# Nanobody mutations at a helix-and-loop site on an anti-sigma factor antagonist

The site on this anti-sigma factor antagonist from Synechococcales poses a mixed chemical problem. Its helices and loops set hydrophobic side chains beside charged and polar groups, so a binder must cover nonpolar surface without stranding groups that would otherwise bond to water.

Target sequence: MDLSVLSESHTNYWLVTLKGDIDTKTAPSLLDALTKIDLSILSELRIDMAAVGFLSSAGLRAFVFAKQKMPFESRLILIGTNAEIADVINKTGLTQAITLVADHESIQ

Starting nanobody (VHH) sequence: QVQLVESGGGSVQAGGSLRLSCAASGVTLSNYNIGWFRQAPGKQREFVAAIKSIDGRIYYADSVKGRFTITRDNAKNTMYLQMDSLKPEDTAVYYCNALKFTPDAFLLTYWGQGTQVTVSS

Structure prediction before any mutation:
């Protein structure tokens, strides 16, 4: 199995922890997990990316899907992205809509 | 070319009202998430109000709920911000914004040039 997806509800946020690669074969599993969350009422979604080595365009579109379903002033936070993934997110302009942080403790 | 043009700013005493307009050309506003943001001197730009394109839901910052009303006129391709019960804390440059995600996951965003709102006590 190329991608592990763990979804957890917390008091003030929802946490999705990912392990492995997010590619064309695994992105549907990520999207499926995201569609099971009631995103339309969620103020904060955290995606732990510390154990993710690769993010395809299909995976990026899954994050865009989630952000589009969330309330306008909500936060979608990616935690611990590697440098290559962070670079892609910056170059697409998505940092205007998605928050990148180094670790869970950096979240304000 | 895409252009968002704000108007309706000005000076008013506390408790007064202003109505801002944002006229768009080069885009159809109903296809975009549209909204108002503001920036006071020395502060970060902050969210005020928005209408989401996908479902038309309207969102307000807590600081303006009950006092401000965002609307859209699709026939005029214009959005509005009615500002009532204005406070000195509402003093800022107000910007209209239109944004959407493309099918290939890029963010398209457009900003107006801003209109000054000044509320004196």
């Amino acid at each position: 199995m190329d991608l592990s997806v763990l979804s957890e509800s917390h008091t003030n946020y929802w946490l999705v922890t990912l392990k492995g690669d997010i590619d064309t074969k695994t992105a549907p599993s990520l999207l499926d997990a995201l569609t099971k969350i009631d995103l339309s009422i969620l103020s904060e979604l955290r995606i732990d990316m510390a154990a993710v080595g690769f993010l395809s365009s299909a995976g990026l579109r899954a994050f865009v899907f989630a952000k589009q379903k969330m309330p306008f002033e909500s936060r979608l936070i990616l935690i611990g992205t590697n440098a290559e993934i962070a670079d892609v997110i910056n170059k697409t302009g998505l940092t205007q809509a998605i928050t990148l942080v180094a670790d869970h403790e950096s979240i304000q | 070319q895409v252009q968002l043009v704000e108007s309706g700013g000005g000076s008013v005493q506390a408790g007064g009202s202003l109505r801002l307009s944002c006229a768009a050309s080069g885009v159809t506003l109903s296809n975009y998430n549209i909204g108002w943001f503001r920036q006071a001197p020395g502060k970060q730009r902050e969210f005020v109000a928005a209408i989401k394109s996908i479902d038309g839901r309207i969102y307000y910052a807590d600081s303006v709920k009950g006092r401000f009303t965002i609307t859209r006129d699709n026939a005029k391709n214009t959005m509005y911000l009615q500002m009532d019960s204005l406070k000195p804390e509402d003093t800022a440059v107000y910007y209209c914004n239109a944004l959407k995600f493309t099918p290939d996951a890029f963010l398209l965003t457009y900003w107006g040039q801003g209109t000054q709102v000044t509320v004196s006590s």

All structures and binding effects here are predicted, not measured. Numbering runs sequentially along each chain rather than following an antibody scheme. Each mutant is built on and compared with the working design, the best at that point.

## 1. K52->R

Binder K52, in CDR2, hydrogen-bonds to the backbone of target Q68 and M70 and lies against target F72. With K52->R, the predicted association seems to deteriorate, and the lysine stays. The mutant has no reliable pose, so its contacts are unknown. The broad guanidinium group may fit poorly where a compact amine meets the backbone.

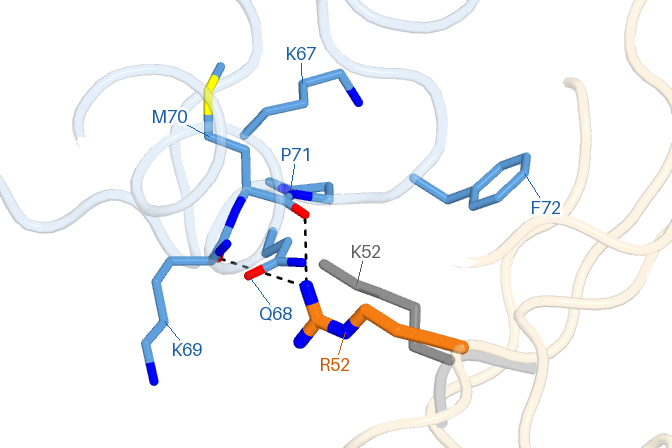
K52->R near target Q68, M70 and F72, with the old side chain gray, the new one orange and target residues blue. The close-ups each come from a single predicted structure, whose polar contacts are dashed; some don't hold up in repeat predictions, and the text doesn't count them.

## 2. Y59->E

Binder Y59, in CDR2, rests on target P71 and F72. The prediction for Y59->E is a gain in affinity, and this mutant becomes the working design. Glutamate keeps both contacts and hydrogen-bonds to the F72 backbone. Binder I54 now reaches target Q68 and K69, and binder R57 bonds to the K69 backbone, while binder A105 leaves target L60. The benefit may come from CDR2 settling differently as a whole.

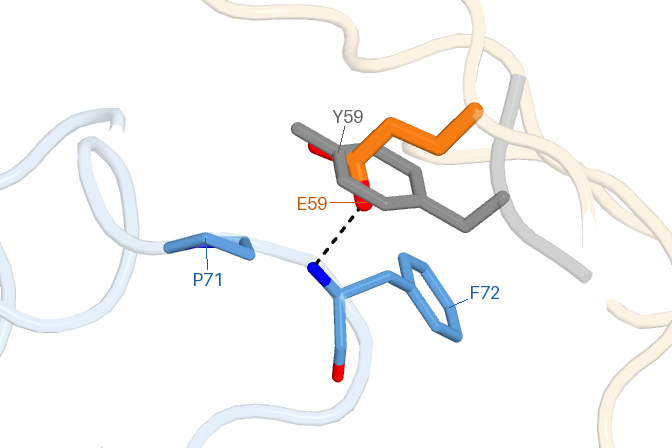
Y59->E beside target P71 and F72.

## 3. I54->G

Binder I54, in CDR2, leans on target Q68 and K69. With I54->G installed, the nanobody is expected to bind about equally well, and the mutation is not kept. Glycine makes no lasting target contact, suggesting that hydrophobic bulk contributes little beside these polar side chains.

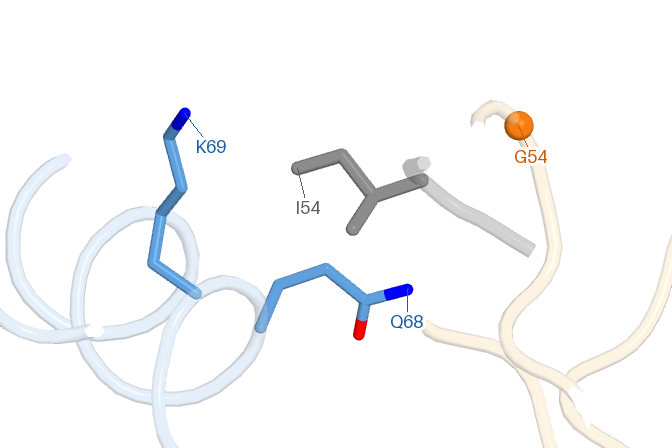
I54->G beside target Q68 and K69.

## 4. P103->D and F106->H

In CDR3, binder P103 grazes target R61 and binder F106 sits against target T92. Together, P103->D and F106->H are predicted to strengthen binding, and both enter the working design. Aspartate still only grazes R61, histidine stays on T92, and binder A105 regains target L60. The more polar loop may sit better, but neither mutation can be credited separately.

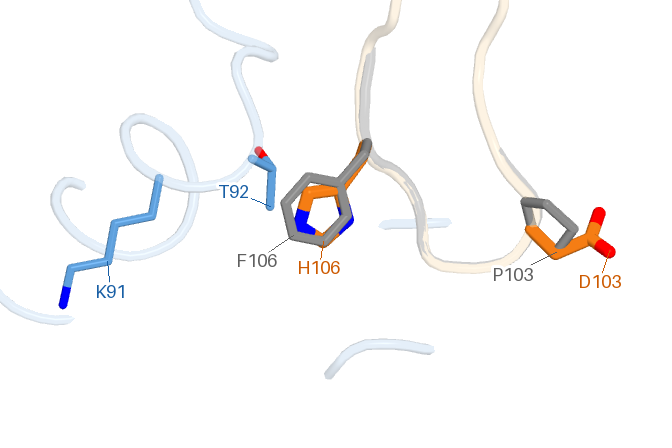
F106->H and P103->D, with target K91 and T92 drawn.

## 5. K52->N and I54->Q

Binder K52 bonds to the backbone of target Q68 and M70, while binder I54 touches target Q68 and K69. With K52->N and I54->Q, the modelled association seems to hold, and neither is adopted. Asparagine keeps the Q68 bond, glutamine touches Q68 alone, and binder R57 shifts its backbone bond from target K69 to M70. That shift may compensate for the bond lost at position 52.

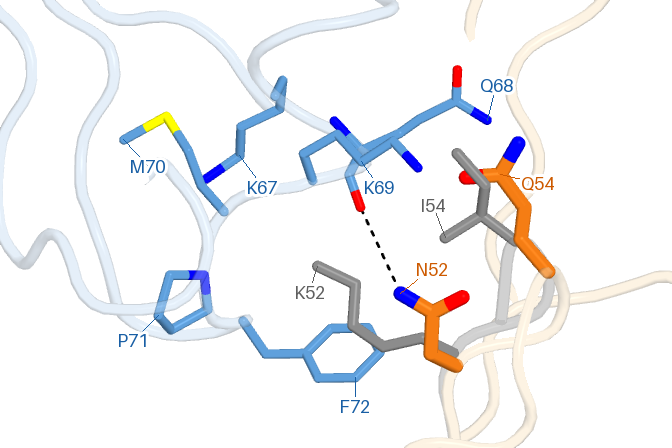
K52->N and I54->Q along target K67 to F72.

## 6. L107->I

Binder L107, in CDR3, shares a backbone-to-backbone hydrogen bond with target T92 and contacts target G93 and Q96. L107->I probably makes no real difference to computed affinity, so leucine remains. Isoleucine preserves these interactions and adds target L94, while binder T109 bonds to Q96. The position appears to tolerate different branching.

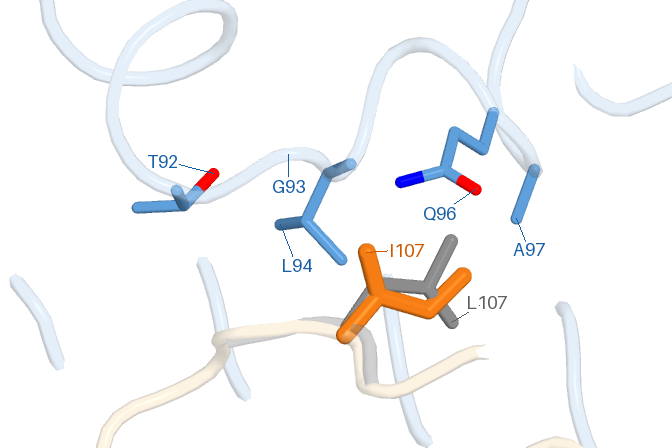
L107->I near target T92, G93, L94 and Q96.

## 7. L107->S

The same binder leucine, lying on target G93 and Q96, now gives way to a small polar residue. With L107->S, the nanobody is expected to be an inferior binder, and the mutant is dropped. Serine keeps the target T92 bond and adds one to the G93 backbone, but the nonpolar packing disappears, and binder I54 loses target K69. The new bond probably cannot replace the hydrophobic cover.

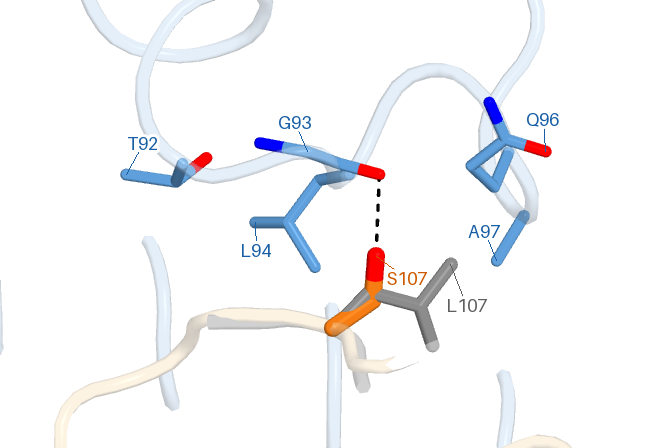
L107->S near target T92, G93 and Q96.

## 8. L107->M

Methionine offers a flexible alternative to binder L107 at target T92, G93 and Q96. L107->M is predicted to leave binding unchanged and is not carried forward. The T92 bond and Q96 contact survive, though the G93 contact does not. A sizeable nonpolar side chain seems sufficient here.

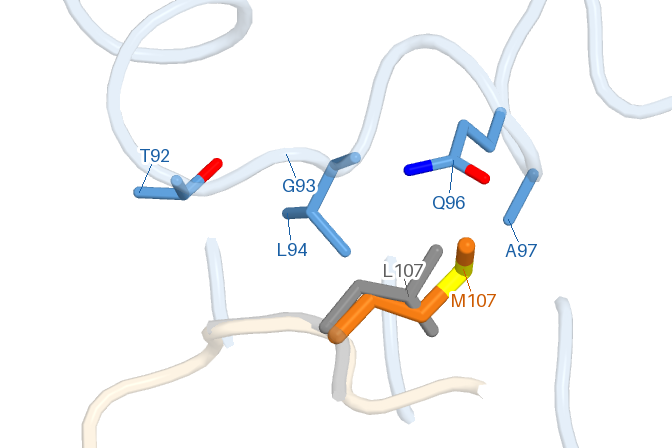
L107->M near target T92, G93 and Q96.

## 9. F101->W and L107->M

Binder F101, in CDR3, nestles among target V64, Q68, L94 and A97, while binder L107 holds target T92, G93 and Q96. With F101->W and L107->M, the predicted association seems to deteriorate, and both are discarded. Tryptophan keeps the same neighbors and binder D55 gains a salt bridge with target K69, but methionine retains only Q96, losing the T92 bond. Because L107->M alone is tolerated, the larger ring is the likelier cause, perhaps by displacing CDR3.

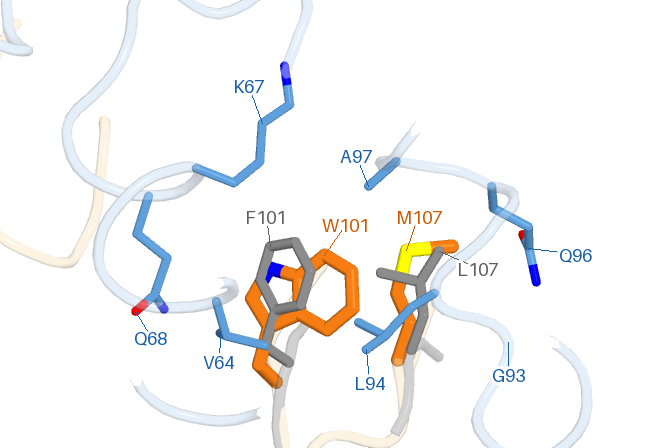
F101->W and L107->M among target V64, Q68, L94, Q96 and A97.

## 10. I54->Y

An aromatic ring replaces binder I54, which contacts target Q68 and K69. The prediction for I54->Y is no real difference in affinity, and the working design stands. Tyrosine touches only K69. Together with the glycine result, this suggests that size matters little here.

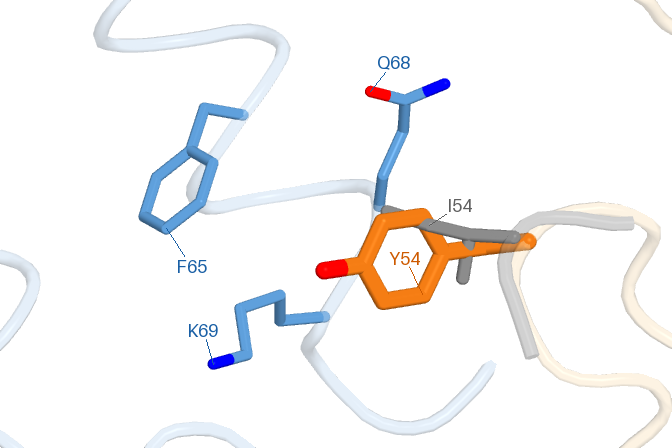
I54->Y near target F65, Q68 and K69.

## 11. E59->F

Binder E59 touches target P71 and bonds to the backbone of target F72. With E59->F installed, the nanobody is expected to be an equivalent binder, so glutamate stays. Phenylalanine packs against both residues without that bond, and binder R57 gains a bond to the target S40 backbone. These gains may offset the loss, so the glutamate's bond appears dispensable.

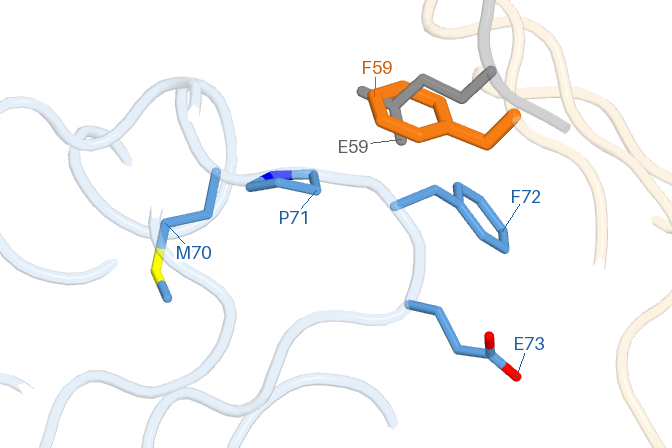
E59->F beside target M70, P71, F72 and E73.

## 12. A105->D

Binder A105, in CDR3, sits against target L60. A105->D is predicted to weaken binding and is set aside. Aspartate keeps L60, contacts target R61 and forms a salt bridge with it. Stripping water from a carboxylate beside a leucine may cost more than the ion pair returns.

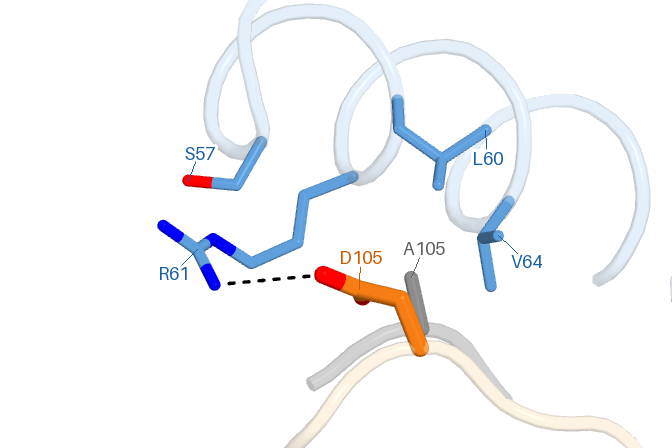
A105->D near target S57, L60, R61 and V64.

## 13. A50->P

Binder A50, at the start of CDR2, touches target F72. With A50->P, the modelled association seems to deteriorate, and the mutation is rejected. Proline still meets F72, but binder R57 loses its bond to the target K69 backbone. The rigid ring may crowd F72 or distort the strand leading into CDR2.

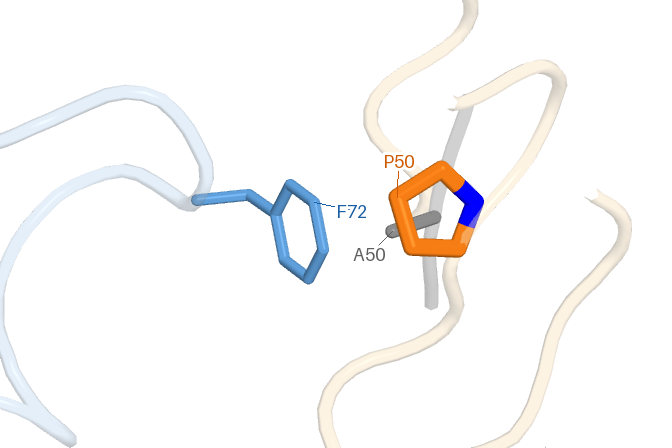
A50->P beside target F72.

## 14. E59->Y and D103->P

These mutations restore starting residues at binder E59, which engages target P71 and F72, and binder D103, which skims target R61. The prediction for E59->Y with D103->P is a loss in affinity, and neither is kept. Tyrosine lies on P71 and F72, and proline still skims R61. Binder I54 loses target Q68 and K69, and binder R57 loses its K69 bond. This mirrors mutant 2 and hints at tyrosine, although proline may contribute.

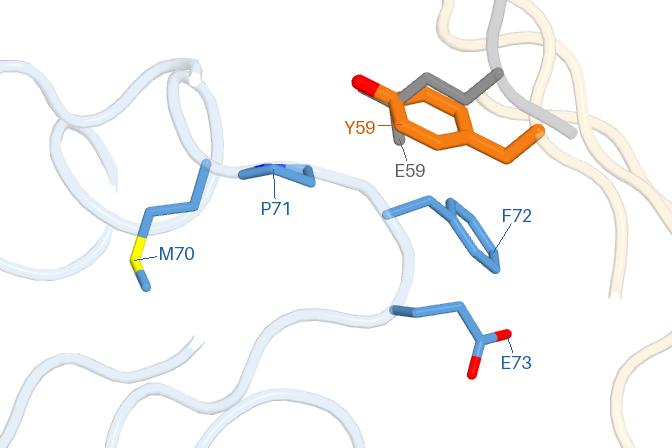
E59->Y beside target M70, P71, F72 and E73.

## 15. A50->G

The methyl group of binder A50 contacts target F72. With A50->G installed, the nanobody is expected to be a far superior binder, and this mutant becomes the working design. Glycine only brushes F72, so added contact does not explain the gain. Removing the methyl may give the target's ring room to settle, consistent with the proline result.

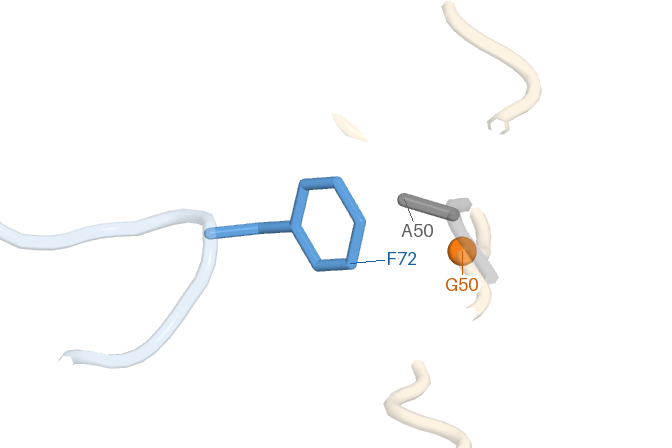
A50->G beside target F72.

## 16. R57->I

Binder R57, in CDR2, lies against target S40 and bonds to the target K69 backbone. R57->I is predicted to weaken binding, so arginine remains. Isoleucine has no persistent target contact, although binder K52 picks up a bond to the K69 backbone. The position probably needs arginine's reach and hydrogen-bond donors.

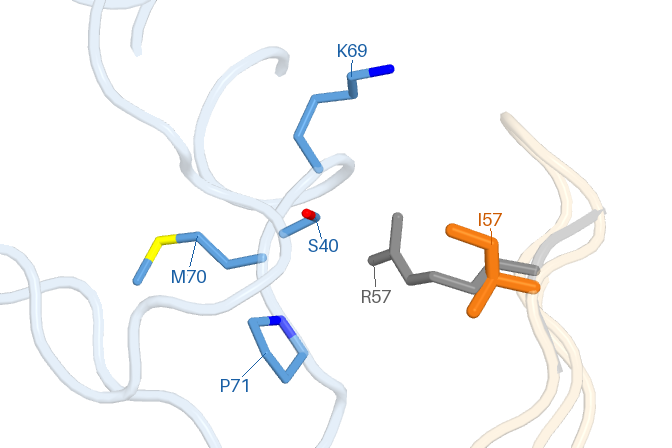
R57->I near target S40, K69, M70 and P71.

## 17. I54->D

Binder I54 still rests on target Q68 and K69. With I54->D, the predicted association seems to improve, and the mutation joins the working design. Aspartate touches and hydrogen-bonds to Q68 and forms a salt bridge with K69, while binder N33, in CDR1, also bonds to Q68. Complementary charge probably supplies what changes in size do not.

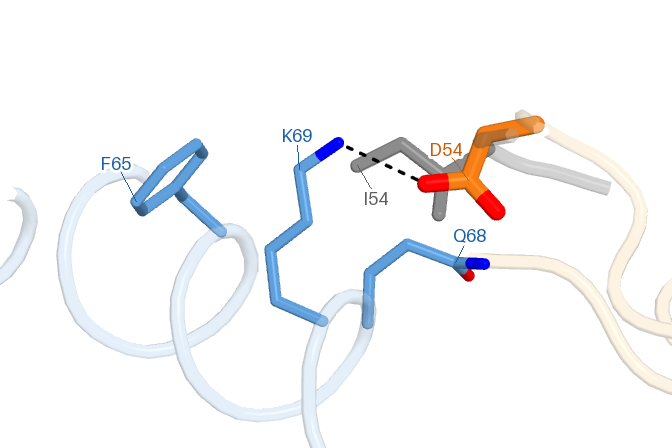
I54->D near target F65, Q68 and K69.

## What the predictions favor at this site

The best design overall carries A50->G, I54->D, Y59->E, P103->D and F106->H. It is predicted to bind far better than the starting nanobody, with a confidently modelled interface.

Final sequence: QVQLVESGGGSVQAGGSLRLSCAASGVTLSNYNIGWFRQAPGKQREFVAGIKSDDGRIEYADSVKGRFTITRDNAKNTMYLQMDSLKPEDTAVYYCNALKFTDDAHLLTYWGQGTQVTVSS

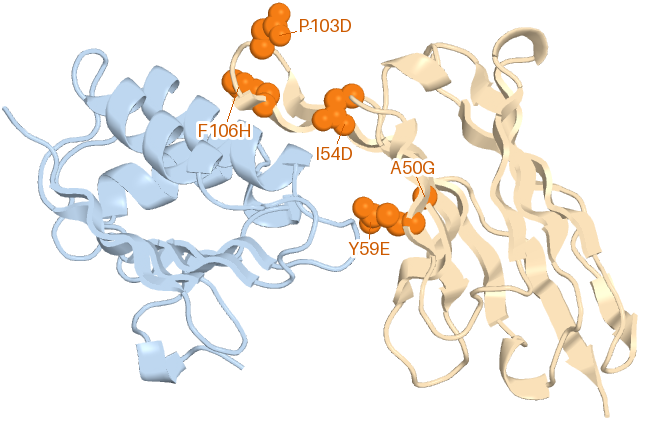
The final complex, with the target pale blue, the binder pale orange and side chains that differ from the start as orange spheres.

Around target F72, which meets binder N33, F47, K52 and E59, the predictions favor leaving room with glycine at binder position 50. Along target Q68 to M70, they favor polar partners: lysine at binder position 52 and arginine at 57 for the backbone, and aspartate at 54 for the Q68 and K69 side chains. Binder position 59 accepts glutamate or phenylalanine, both apparently preferable to tyrosine.

In CDR3, they favor phenylalanine at 101 against target V64, L94 and A97, alanine at 105 against target L60, and leucine, isoleucine or methionine at 107, with its backbone bonded to target T92. Binder D103 and H106 are supported only as a pair.

The binder residues to avoid are proline at 50, arginine at 52, isoleucine at 57, aspartate at 105, serine at 107 and probably tryptophan at 101. New salt bridges and hydrogen bonds appear to raise predicted affinity where the surroundings are already polar, but not where they compromise a hydrophobic contact.